The target was the PUA domain of the human tRNA methyltransferase NSUN6: QCEAIVGAQCGNAVLRGAHVYAPGIVSASQFMKAGDVISVYSDIKGKCKKGAKEFDGTKVFLGNGISELSRKEIFSGLPELKGMGIRMTEPVY

The starting design was a 78-residue minibinder: QSYIDELAEKYKGERMNGGEKFFSFLQAFAEKYDDETFQKVMNRIKARFKKGEPLSASDFKNMSYEEIAKVFREALNQ

In the starting model, the binder's second helix lay across a largely nonpolar patch of the target that included Ala8, Gly11, Leu15 and Ile44, with binder Phe23 at its centre. From the third helix, binder Asp35 formed salt bridges with target Lys45 and Lys47. A binder loop ran alongside a target strand, hydrogen bonding to the backbone of Phe61. All structures and effects on binding were computed with a model, and none was measured. Each mutant was made from the best design so far, the incumbent, and compared with it.

The first mutant changed binder Glu20 to Gln. The glutamate, in the second helix, had rested against target Arg16 and formed a salt bridge with it. The substitution was expected to improve binding, and the mutant became the incumbent. Gln20 left the arginine, settled against target Leu15 and hydrogen bonded to its backbone. An amide can donate a hydrogen bond where a carboxylate cannot, and this was probably worth more here than the ion pair.

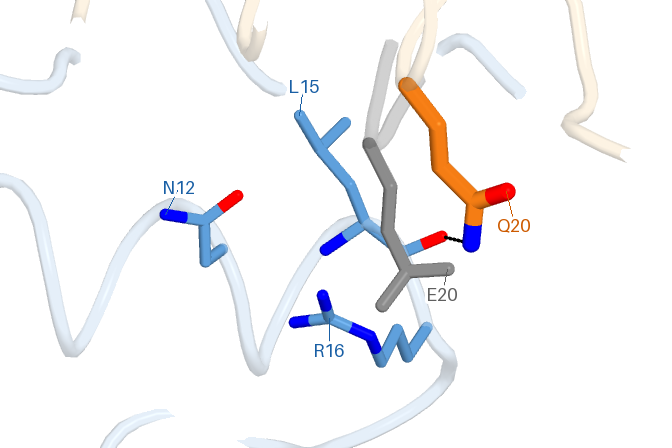
Binder Glu20 to Gln near target Asn12, Leu15 and Arg16, with the old side chain gray, the new one orange and target residues blue. Throughout, dashed lines are the polar contacts of just the one model drawn; the description keeps to bonds found in a majority of the models.

Next came Asp34 to Gln, in the loop between the binder's second and third helices, where the aspartate had only grazed target Lys45. Predicted binding fell far below that of the incumbent, so Asp34 stayed. The mutant could not be placed reliably on the target. Losing a negative charge near the target's lysines may have mattered, but so faint a contact did not explain so large a loss.

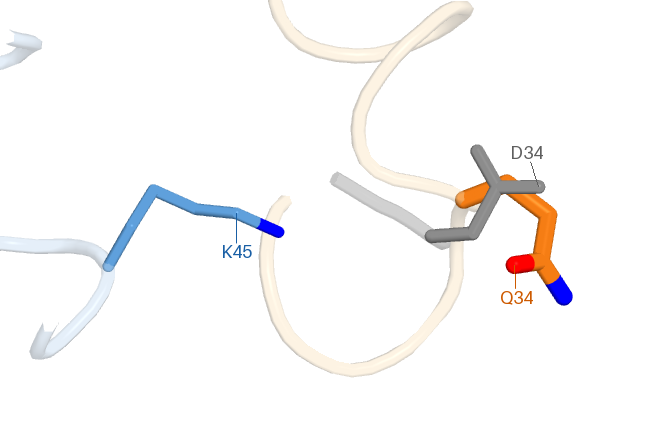
Binder Asp34 to Gln, shown with target Lys45.

A double mutant combined binder Ala30 to Arg with Ala57 to Val. Ala30, in the second helix, had touched target Lys45 and made a backbone hydrogen bond to it, while Ala57, in the loop, had paired backbone to backbone with target Phe61. If tested, this mutant was expected to come out far behind the incumbent, and it was discarded. No dependable binding geometry emerged, and this comparison alone could not assign the loss to either substitution.

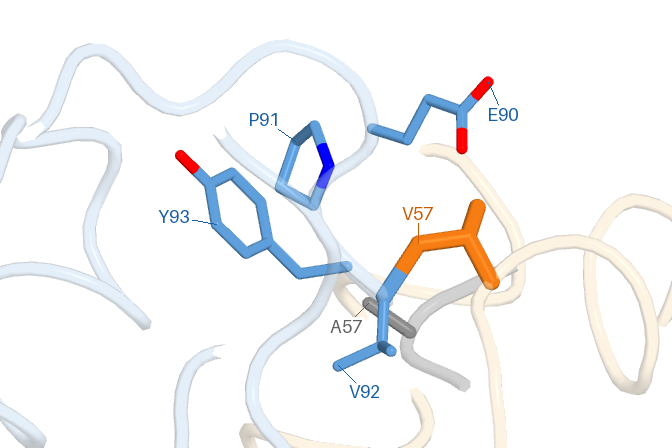
Binder Ala57 to Val near target Glu90, Pro91, Val92 and Tyr93, with the old binder superimposed on the new pose.

Another pair, Leu55 to Pro and Ala57 to Pro, altered the binder loop residues whose backbones bonded to target Phe61. Together they were expected to weaken binding greatly, and neither was kept. The position of the binder was again uncertain. Proline restricts the backbone and has no amide hydrogen to donate, so one or both substitutions may have prevented the loop from pairing with the strand.

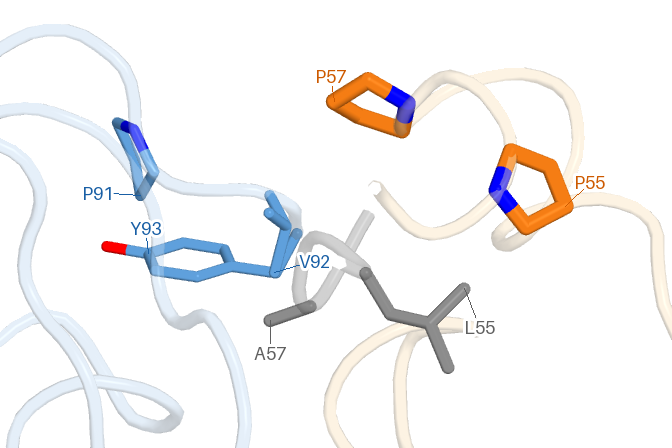
Binder Leu55 to Pro and Ala57 to Pro near target Pro91, Val92 and Tyr93, with the old binder overlaid on the new pose.

Binder Ala57 to Arg was then made alone, at a residue that had contributed only its backbone bond to target Phe61. Computed binding dropped steeply, and the incumbent stood. There was no trustworthy complex to inspect, but a long, charged side chain plausibly fitted poorly where the loop approached a nonpolar part of the target.

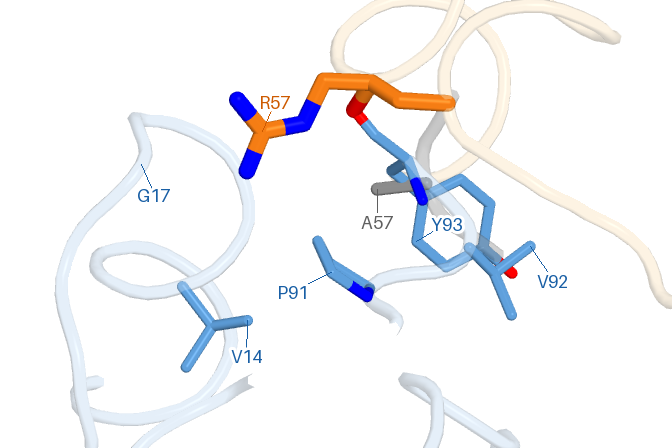
Binder Ala57 to Arg near target Val14, Gly17, Pro91, Val92 and Tyr93, with the old binder superimposed on the new pose.

In the binder's second helix, Lys21 to Arg was combined with Gln27 to Leu. Lys21 had made no lasting contact, whereas Gln27 had touched target Ala8 and hydrogen bonded to target Asn12. The pair was predicted to come out ahead of the incumbent, and both substitutions were carried forward. Arg21 also stayed clear of the target. Leu27 gave up the hydrogen bond and lay against target Ala8 and Ile44. Fuller coverage of the nonpolar patch was a likely explanation, although neither substitution was tried alone.

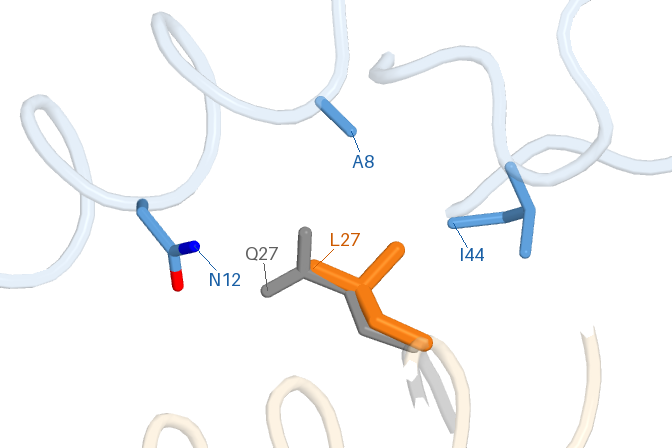
Binder Gln27 to Leu, shown with target Ala8, Asn12 and Ile44.

Asn17 to Ser shortened a binder loop residue that lay against target Tyr93 in the incumbent. The substitution was expected to leave binding about as it was, and it was not adopted. Serine merely brushed the tyrosine, suggesting that the asparagine's contact had contributed little.

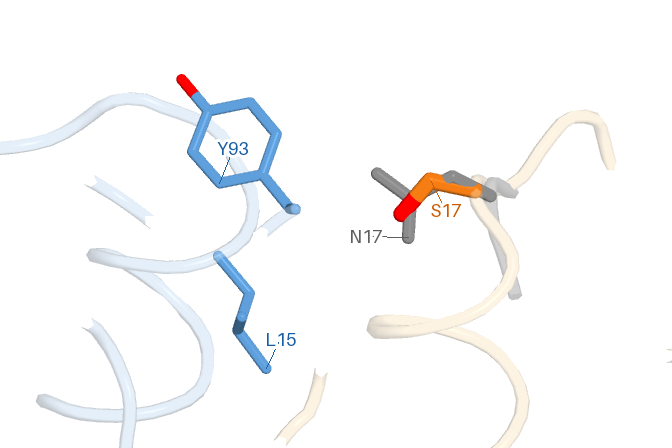
Binder Asn17 to Ser, shown with target Leu15 and Tyr93.

Gln39 to Ser changed a residue in the binder's third helix that had hydrogen bonded to target Thr58. Predicted binding was essentially flat, and Gln39 remained. The serine made no stable contact, and binder Gln20 also lost its packing against target Leu15. The bond to Thr58 appeared dispensable, perhaps because water could satisfy the same polar groups.

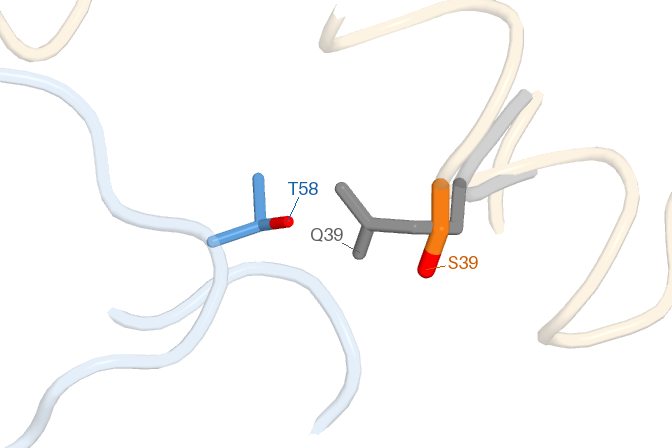
Binder Gln39 to Ser, shown with target Thr58.

Pro54 to Ala removed a ring in the binder loop that had rested on target Tyr41 and Lys59. In a test, this mutant would be expected to finish about level with the incumbent, which was retained. Alanine touched the same residues. Binder Glu53 gained packing and a salt bridge with target Lys59 but approached the like charge of target Glu3, while binder Gln20 lost its hydrogen bond to target Leu15. These gains and losses may have cancelled.

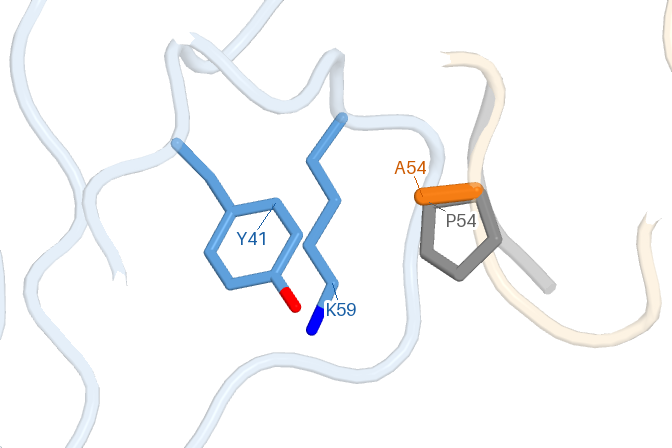
Binder Pro54 to Ala, shown with target Tyr41 and Lys59.

Binder Ala57 to Val was next made on its own. The alanine still met the target only through its backbone bond to Phe61. The substitution was expected to strengthen binding, and the mutant became the incumbent. Val57 preserved that bond and nestled among target Leu15, Leu62, Val92 and Tyr93. A compact, branched side chain apparently filled a hydrophobic pocket that alanine left empty and that arginine did not suit. The result also cast suspicion on Arg30 in the earlier double mutant, although the binder had since changed at positions 21 and 27.

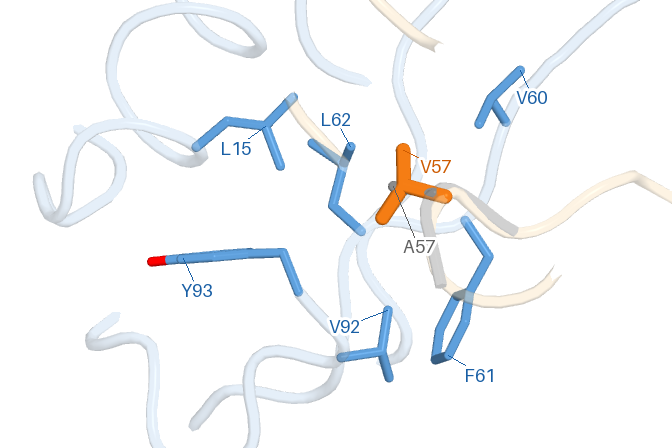
Binder Ala57 to Val, shown with target Leu15, Val60, Phe61, Leu62, Val92 and Tyr93.

Binder Leu55 to Pro was likewise made singly, at the other residue paired with the backbone of target Phe61. Modelled binding went down relative to the incumbent, and Leu55 stayed. The backbone bond survived, presumably because position 55 supplied the carbonyl oxygen, which proline retains. Elsewhere, binder Phe23 gained contact with target Leu62, and binder Ala30 stopped packing against target Lys45. A stiffer loop may have shifted the binder's seating, but the contacts gave no clear cause.

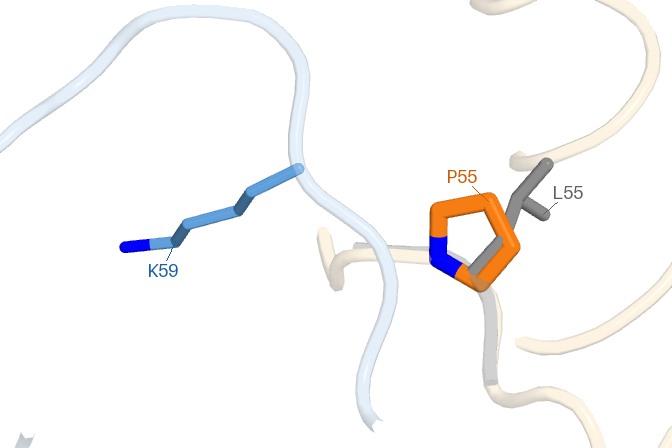
Binder Leu55 to Pro, shown with target Lys59.

Leu27 to Ile reshaped the binder side chain lying on target Ala8 and Ile44. The mutant was predicted to come out roughly even with the incumbent, so leucine was kept. Isoleucine held the same partners, while binder Phe23 added packing against target Leu62 and binder Asp35 against target Lys45. Position 27 seemed to accept either branching pattern in a nonpolar side chain of this size.

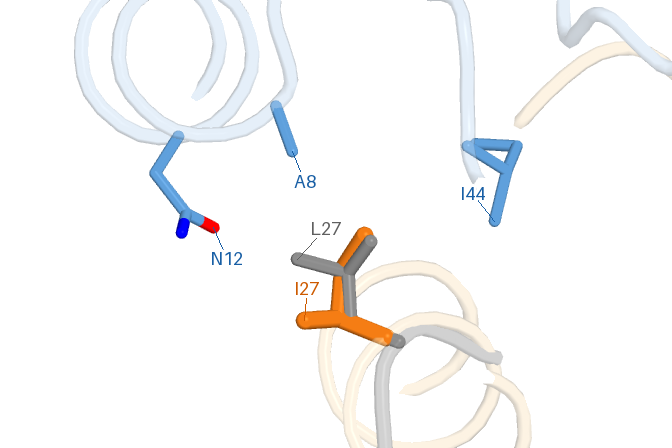
Binder Leu27 to Ile, shown with target Ala8, Asn12 and Ile44.

Ser24 to Asn and Ala30 to His were made together in the binder's second helix. Ser24 had no persistent partner, and Ala30 had its packing and backbone bond with target Lys45. The pair was expected to weaken binding and was set aside. Asn24 only skimmed target Asn12. His30 pressed against target Ile44 and Lys45 but lost the backbone bond. That lysine also lost its hydrogen bond to binder Tyr33 and its salt bridge with binder Asp35, bonding instead to binder Gln39, and binder Met42 parted from target Thr58. Bulk at position 30 probably disturbed the network around the lysine. This would also fit the arginine mutant, though neither replacement of Ala30 was isolated.

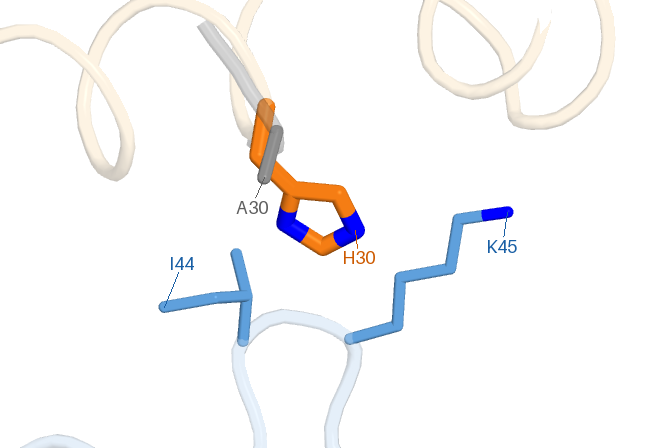
Binder Ala30 to His, shown with target Ile44 and Lys45.

Glu14 to Gln and Gly52 to Pro changed binder loop residues that had no consistent contact with the target. Predicted binding held about steady, and the incumbent remained. Neither new residue engaged the target, which probably explained the lack of effect.

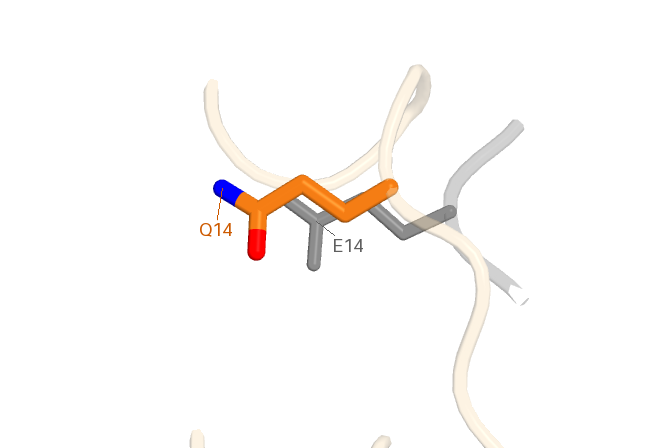
Binder Glu14 to Gln, with no target residue near enough to be drawn.

The best design overall carried Glu20 to Gln, Lys21 to Arg, Gln27 to Leu and Ala57 to Val: QSYIDELAEKYKGERMNGGQRFFSFLLAFAEKYDDETFQKVMNRIKARFKKGEPLSVSDFKNMSYEEIAKVFREALNQ

It was predicted to bind far better than the starting design, with moderate confidence in the modelled interface.

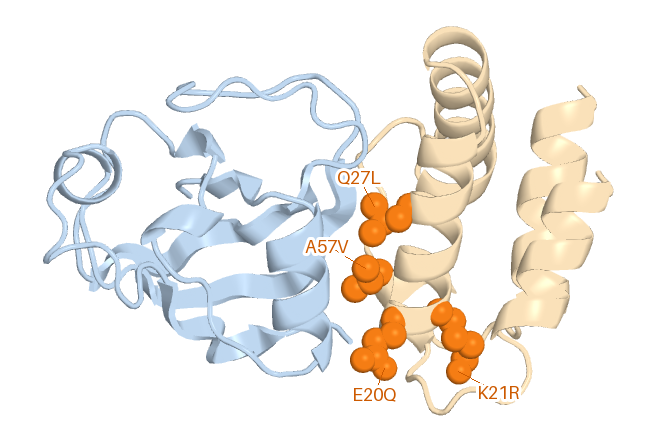
The final complex, with the target pale blue, the binder pale orange and the side chains that differ from the start as orange spheres.

Against this target, the predictions favored a nonpolar helical face, with binder Phe22, Phe23, Leu26 and leucine or isoleucine at position 27, bordered by glutamine rather than glutamate at position 20. They favored a loop paired with the backbone of target Phe61, carrying a compact hydrophobic valine at binder position 57. Around target Lys45, they favored keeping the binder's small Ala30, acidic Asp34 and Asp35, and aromatic Phe38, although the last two were never varied. Binder positions 17, 39 and 54 tolerated smaller residues. The changes they disfavored were arginine at 57, proline at 55 and possibly at 57, glutamine at 34, and probably any bulky side chain at 30.